Interviewer: The target is the PTS system lactose/cellobiose-specific IIA component from Bacillota: MEGMEEISFKIIAAVGEAKSLIMSAIGLANEKRFAEAKEQLAEAKEKFVVAHNAHFEMIQKEASGEQVELGLLLVHAEDQLMTTSLLHDMAGKMVEMYEKMYELHDEKGA

The starting nanobody is: QVQLQESGGGLVQPGGSLRLSCAASGGDFDSFYDSWVRQAPGEGREWVSSITYEFGFTFYADSVKGRFTIARDNVKNTLYLLMDSLKSDDTAVYYCAKHDGYSTRRLFAHWGQGTQVTVSS

Predicted complex (target, then binder):
Amino acid sequence: MEGMEEISFKIIAAVGEAKSLIMSAIGLANEKRFAEAKEQLAEAKEKFVVAHNAHFEMIQKEASGEQVELGLLLVHAEDQLMTTSLLHDMAGKMVEMYEKMYELHDEKGA
Amino acid sequence: QVQLQESGGGLVQPGGSLRLSCAASGGDFDSFYDSWVRQAPGEGREWVSSITYEFGFTFYADSVKGRFTIARDNVKNTLYLLMDSLKSDDTAVYYCAKHDGYSTRRLFAHWGQGTQVTVSS
């Protein structure tokens, strides 16, 4: 069984990778590269699966009635997971907004 | 405060199906994970399945993979467990539980009262 700190760091690392992909997706959408932006968001979503897999080791123990020591690093990891998930959702909306913005602009400039 | 109420349990023959429901009321509905946990007579608790709030990722214990399906209806604030191909080993009291995250002293902050599932010939 992995230690609590090791699990927390795995979560933080996977979420950090997701955040980087999310920010890249917004940049790509700003450049009218919408297919690439959506691909980056899909890849970021896969990083959340990795983070949740690491987290479920603790969830399974708690469900079994085992005492799980909770620490500030785990609280931080959960915070990062939740806030970055929100960022992913908002980035998806931003990509859609860029698509609509450029679609409207191209129609008027034609 | 959140209150959880399970329903849909009963007596069923091996190979049969049941759908369990867990209605949530009172307080904030947001949670990190919603889960089903079961306890067979004389046994410890066993995690069965979870679904995440974000993305709706689903996770299953190996013992139920391919037979059970977890689902969540956010409009009705209801968690479901669709159980197919039931076996005698699935006989247990089934609980729903919520993990809210954010610096709690326990990972599961809220539990229901449980609903009995009995699989016998």

Designer: All structures and binding effects here are computed predictions, not measurements.

Interviewer: What happens with leucine in place of the nanobody's Tyr102 and histidine in place of its Leu107?

Designer: The pair is predicted to be neutral and is not kept. Leu102 picks up target Met58 and Ile59 as position 107 releases them, so the changes may cancel.

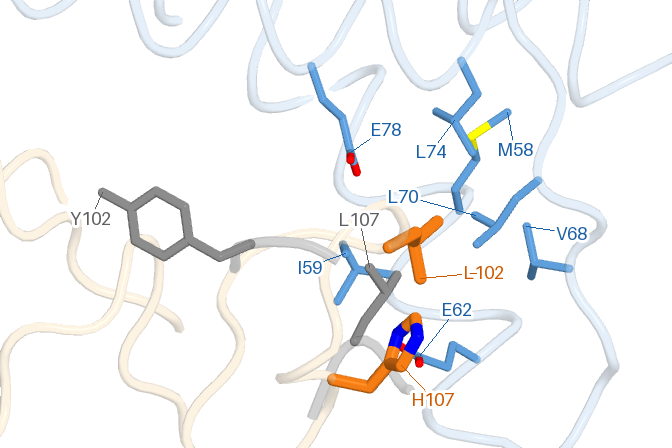
Leucine in place of Tyr102 and histidine in place of Leu107 near target Ile59 and Glu62, with old side chains gray (overlaid on the new pose), new ones orange and target residues blue. The close-ups each come from a single predicted structure, whose polar contacts are dashed; the text counts only contacts that most of the models share.

Interviewer: Glutamine in place of Tyr33 and tyrosine in place of Ser50?

Designer: Predicted binding is weaker. Tyr33 hydrogen-bonds to target His52 and His55, while Ser50 grazes Phe56. The mutant cannot be placed reliably, leaving the cause uncertain.

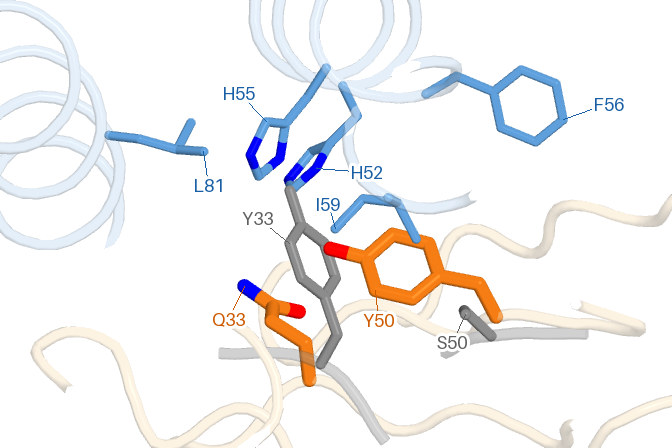
Glutamine in place of Tyr33 and tyrosine in place of Ser50, near target His52, His55 and Phe56.

Interviewer: Leucine in place of Tyr33 and glutamate in place of Ser103?

Designer: This mutant greatly underperforms in silico, with no dependable pose. Leucine cannot supply tyrosine's side-chain hydrogen bonds, and a charge near target Val75 may also hurt.

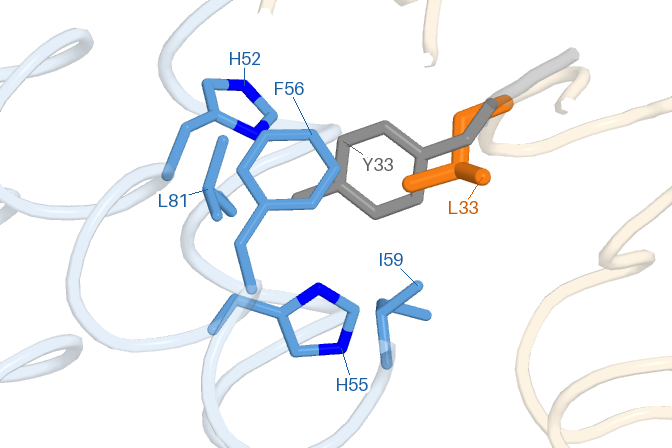
Leucine in place of Tyr33, near target His52, His55 and Ile59.

Interviewer: Leucine in place of Tyr33 again, with tryptophan in place of Phe55?

Designer: That is predicted to be deleterious. Phe55 rests against target Lys45, Phe48 and His88; the mutant's pose is too uncertain to show whether tryptophan fits.

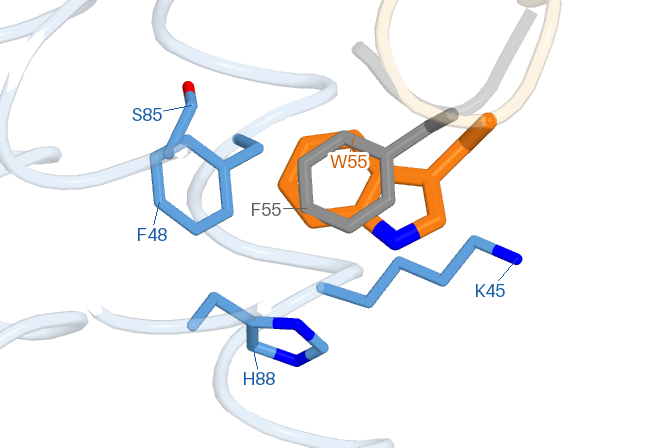
Tryptophan in place of Phe55, near target Lys45, Phe48 and His88.

Interviewer: What about tyrosine in place of Glu54 and phenylalanine in place of Leu107?

Designer: This outperforms the start in silico, becoming the best design so far. Tyr54 reaches target Leu86 as well as Ser85, plausibly suiting that partly nonpolar patch better than a charge. Phe107 lies against target His55 and Ile59, retaining the backbone hydrogen bond to Glu62. Either mutation could be responsible.

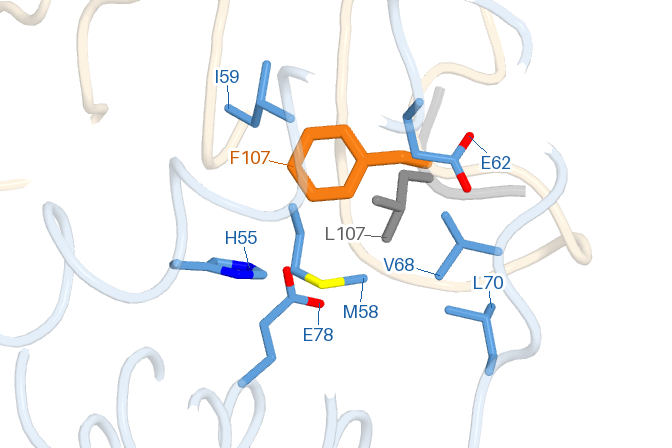
Phenylalanine in place of Leu107, near target His55, Ile59 and Glu62.

Interviewer: On that design, tryptophan in place of Phe57 and methionine in place of Tyr102?

Designer: Predicted binding is weaker. Trp57 loses target Val49 and His52, and Met102 holds none of tyrosine's contacts, including target Leu70, Leu74 and Val75. Reduced hydrophobic packing is a likely cause.

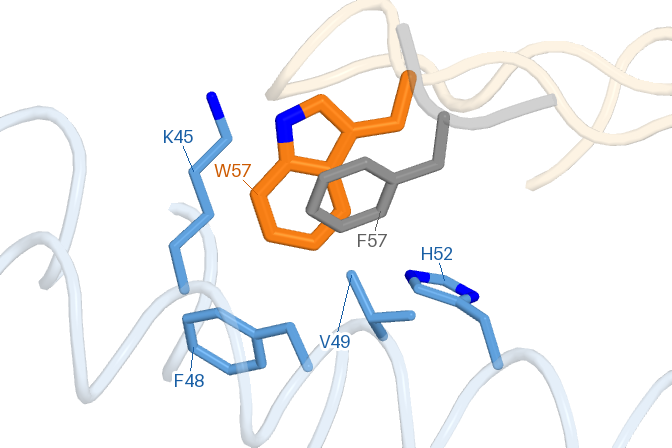
Tryptophan in place of Phe57, near target Lys45, Phe48 and Val49.

Interviewer: Aspartate in place of both Tyr54 and His99, with proline in place of Phe107?

Designer: The mutant underperforms in silico. Asp54 gains a hydrogen bond to target His52 but leaves Leu86. Asp99 loses the bond to target Glu78, which may repel it, and proline, lacking an amide hydrogen, loses the backbone bond to Glu62.

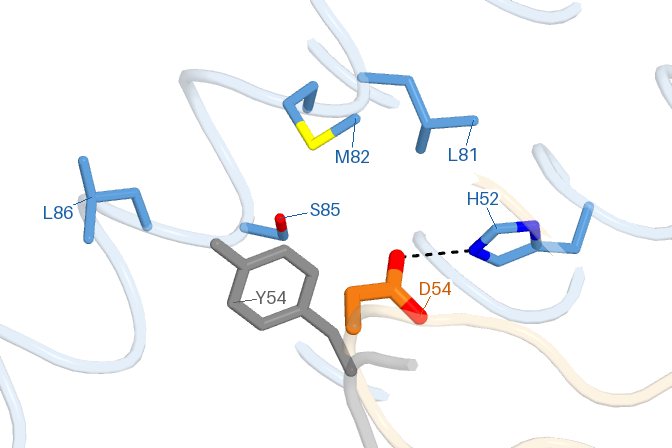
Aspartate in place of Tyr54, near target His52, Ser85 and Leu86.

Interviewer: Leucine in place of Tyr33 and methionine in place of Phe55?

Designer: Together they are predicted to be deleterious. Met55 keeps phenylalanine's partners and adds target Ser85 and Asp89, but Leu33 loses the hydrogen bond to target His52, which may outweigh that.

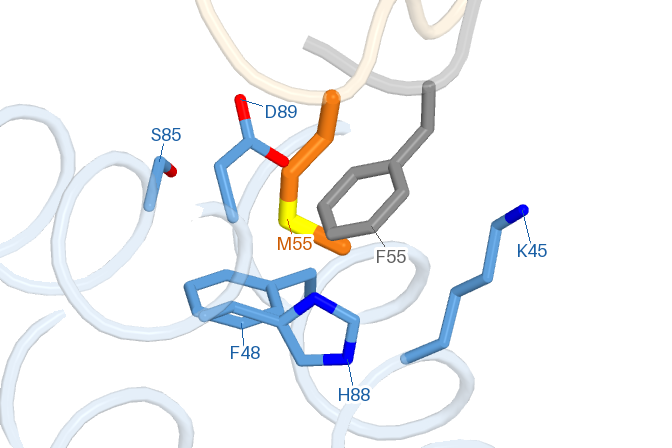
Methionine in place of Phe55, near target Phe48, Ser85 and Asp89.

Interviewer: Isoleucine in place of Gly101 and valine in place of Phe107?

Designer: Predicted binding is weaker. Ile101 meets target Glu78, but Val107 trades His55 and Ile59 for Met58 and Val68 and loses the backbone bond to Glu62, possibly a poor exchange.

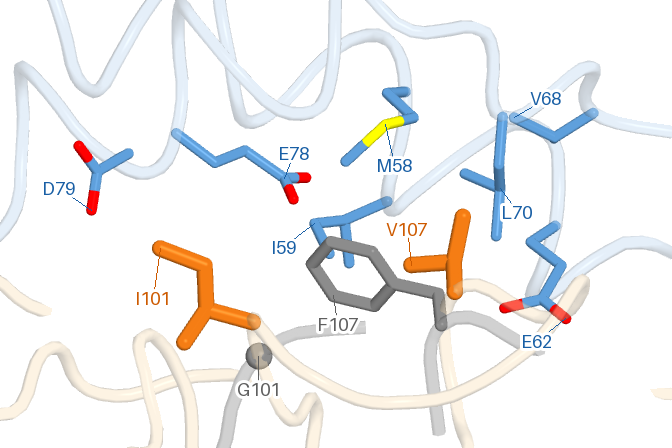
Isoleucine in place of Gly101 and valine in place of Phe107, near target Glu62 and Glu78.

Interviewer: Arginine in place of Thr52, isoleucine in place of Tyr54 and glutamate in place of Phe107?

Designer: Predicted binding is far weaker, and no trustworthy pose emerges. Arginine might crowd target His52, and glutamate might repel target Glu62.

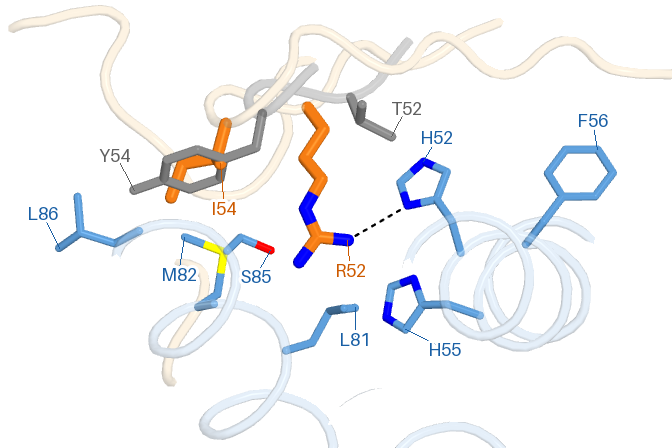
Arginine in place of Thr52 and isoleucine in place of Tyr54, near target His52, Ser85 and Leu86.

Interviewer: How about methionine in place of Phe55 and leucine in place of Phe57?

Designer: The pair is predicted to be beneficial and joins the best design so far. Flexible Met55 adds target Ser85 to Lys45, Phe48 and His88, while Leu57 keeps only Lys45 and Val49. The nanobody's Tyr33 and Tyr102 gain hydrogen bonds to target His55, so slimmer side chains may let the interface settle.

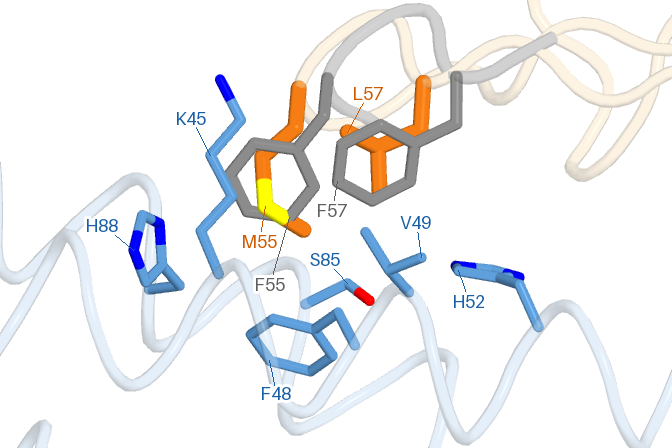
Methionine in place of Phe55 and leucine in place of Phe57, near target Lys45, Phe48 and Val49.

Interviewer: Histidine in place of both Phe59 and Tyr102, with asparagine in place of His99?

Designer: This underperforms the best design so far in silico. His59 retains only target Phe56, Asn99 loses the bond to Glu78, and His102 leaves the hydrophobic patch around Leu74. Any of these losses could matter.

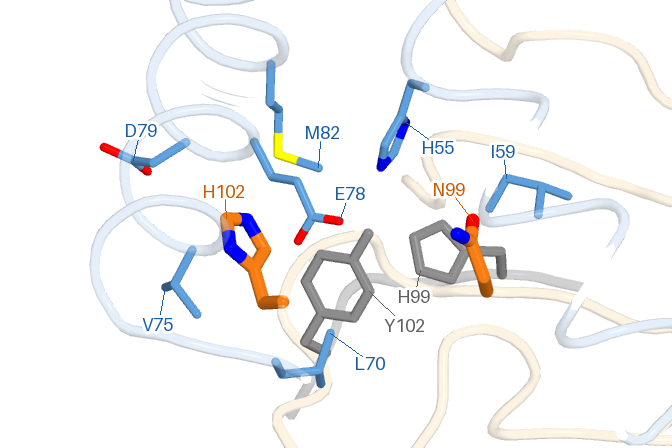
Asparagine in place of His99 and histidine in place of Tyr102, near target Val75 and Glu78.

Interviewer: Leucine in place of Phe32, tyrosine in place of Thr52 and tryptophan in place of Tyr54?

Designer: Predicted binding is weaker. Tyr52 gains a hydrogen bond to target Ser85 and Trp54 keeps tyrosine's partners. The cost may lie in Leu32 leaving target His52 and Leu81, or nanobody Tyr102 losing its bond to target His55.

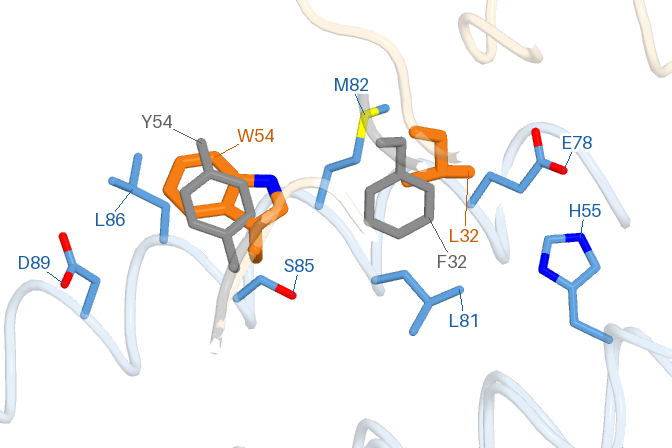
Leucine in place of Phe32 and tryptophan in place of Tyr54, near target Met82 and Leu86.

Interviewer: Tyrosine in place of both Phe59 and Phe107?

Designer: The added hydroxyls are predicted to be deleterious. Tyr59 keeps only target Phe56, and Tyr107 exchanges target Ile59 for Leu70. Neither hydroxyl finds a hydrogen-bond partner on the target, which may make burial costly.

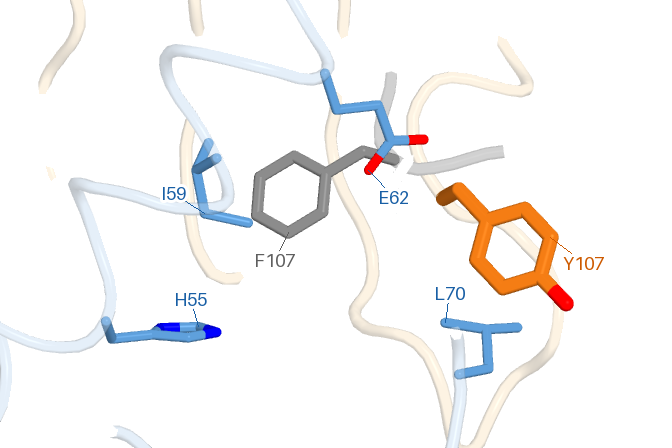
Tyrosine in place of Phe107, near target Ile59, Glu62 and Leu70.

Interviewer: Isoleucine in place of Phe32 and asparagine in place of Phe59?

Designer: This mutant underperforms in silico. Ile32 trades target His52 and Leu81 for Glu78, and Asn59 gives up Val49, His52 and Asn53. The smaller side chains probably cover this surface less well.

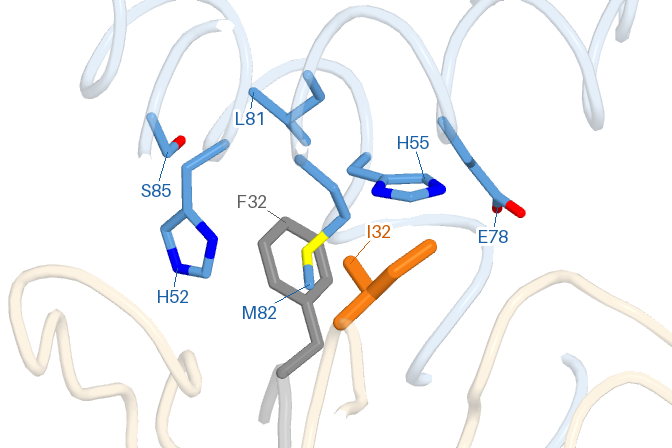
Isoleucine in place of Phe32, near target Glu78, Leu81 and Met82.

Interviewer: And arginine in place of Phe32 with serine in place of Phe59?

Designer: Predicted binding is about the same, so neither is kept. Arg32 forms salt bridges with target Glu78 and Asp79, perhaps offsetting the packing lost by Ser59, which touches only Phe56.

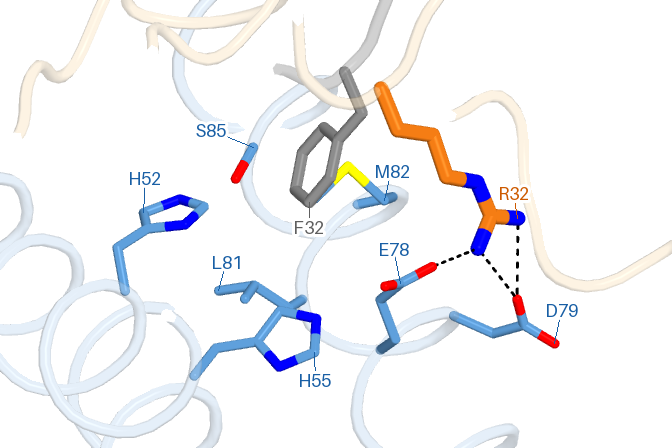
Arginine in place of Phe32, near target Glu78, Asp79 and Met82.

Interviewer: Arginine in place of Tyr33, proline in place of Gly101 and leucine in place of Arg105?

Designer: Predicted binding is stronger, making this the best design so far. Arg33 preserves the hydrogen bond to target His52 and adds a salt bridge to Glu78. Pro101 also rests on Glu78 and may stiffen its loop, while Leu105 hydrogen-bonds to target Leu70, backbone to backbone. Their contributions cannot be separated.

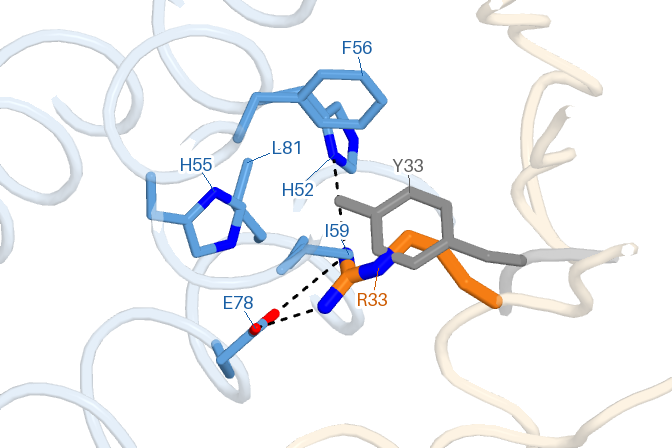
Arginine in place of Tyr33, near target His52, Ile59 and Glu78.

Interviewer: Tyrosine in place of Phe32 and aspartate in place of His99?

Designer: The combination is predicted to be deleterious. Tyr32 hydrogen-bonds to target His52 and Ser85, but nanobody Arg33 loses its own bond to His52, and Asp99 leaves target Ile59. An acid near target Glu78 may again be unfavorable.

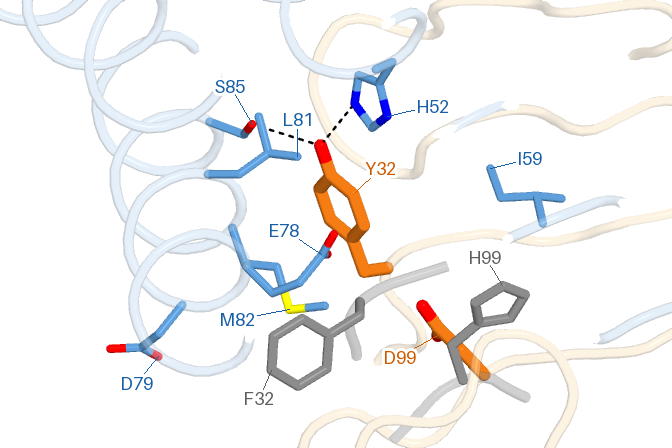
Tyrosine in place of Phe32 and aspartate in place of His99, near target His52, Ile59 and Glu78.

Interviewer: Tyrosine in place of Phe32 with asparagine in place of Ser103?

Designer: These are predicted to be neutral and are not kept. Tyr32 retains target Glu78 and Met82 and adds a hydrogen bond to Asp79; position 103 stays disengaged. That points to Asp99 as the previous mutant's likelier liability.

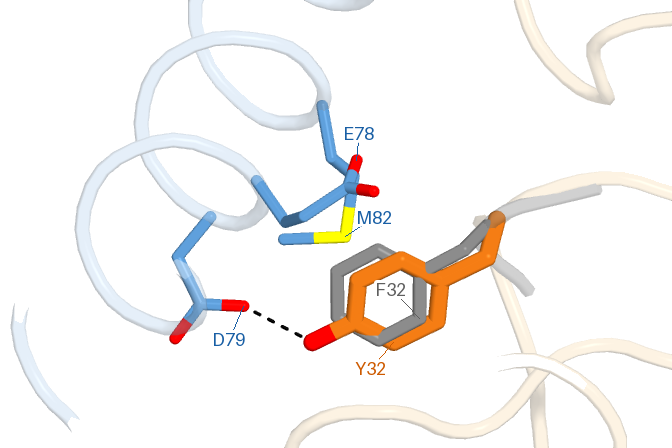
Tyrosine in place of Phe32, near target Glu78, Asp79 and Met82.

Interviewer: Which design is best overall?

Designer: The nanobody carrying Arg33, Tyr54, Met55, Leu57, Pro101, Leu105 and Phe107 far outperforms the start in silico, with moderate confidence in its modelled interface. Its sequence is: QVQLQESGGGLVQPGGSLRLSCAASGGDFDSFRDSWVRQAPGEGREWVSSITYYMGLTFYADSVKGRFTIARDNVKNTLYLLMDSLKSDDTAVYYCAKHDPYSTLRFFAHWGQGTQVTVSS

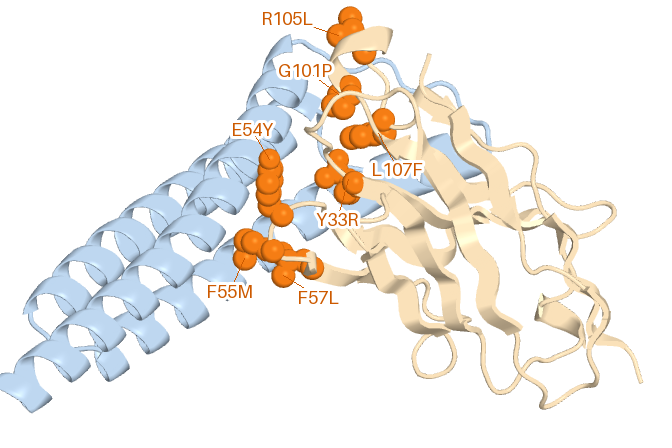
The final complex, with the target pale blue, the nanobody pale orange and side chains that differ from the start as orange spheres.

Interviewer: What does this target want from a binder?

Designer: The predictions favor hydrophobic coverage of its helices, secured by polar anchors, though every mutation comes in a combination. Nanobody position 33 suits a long hydrogen-bonding side chain, with arginine reaching both target His52 and Glu78. Favored packing puts tyrosine at 54 against target Met82 and Leu86, methionine at 55 and leucine at 57 against Lys45 and Phe48, and phenylalanine at 59 against His52 and Phe56.

The nanobody's Phe107 and Phe108 cover target Ile59 and offer backbone hydrogen bonds to Glu62. Its Phe32, His99 and Tyr102 set rings against target Met82, Ile59 and Val75 respectively, while framework Val37, Arg45 and Trp47 support the target helix from Phe56 to Ser64.

The predictions disfavor mutants with leucine or glutamine at nanobody position 33, aspartate or asparagine at 99, or proline, valine, glutamate or tyrosine at 107.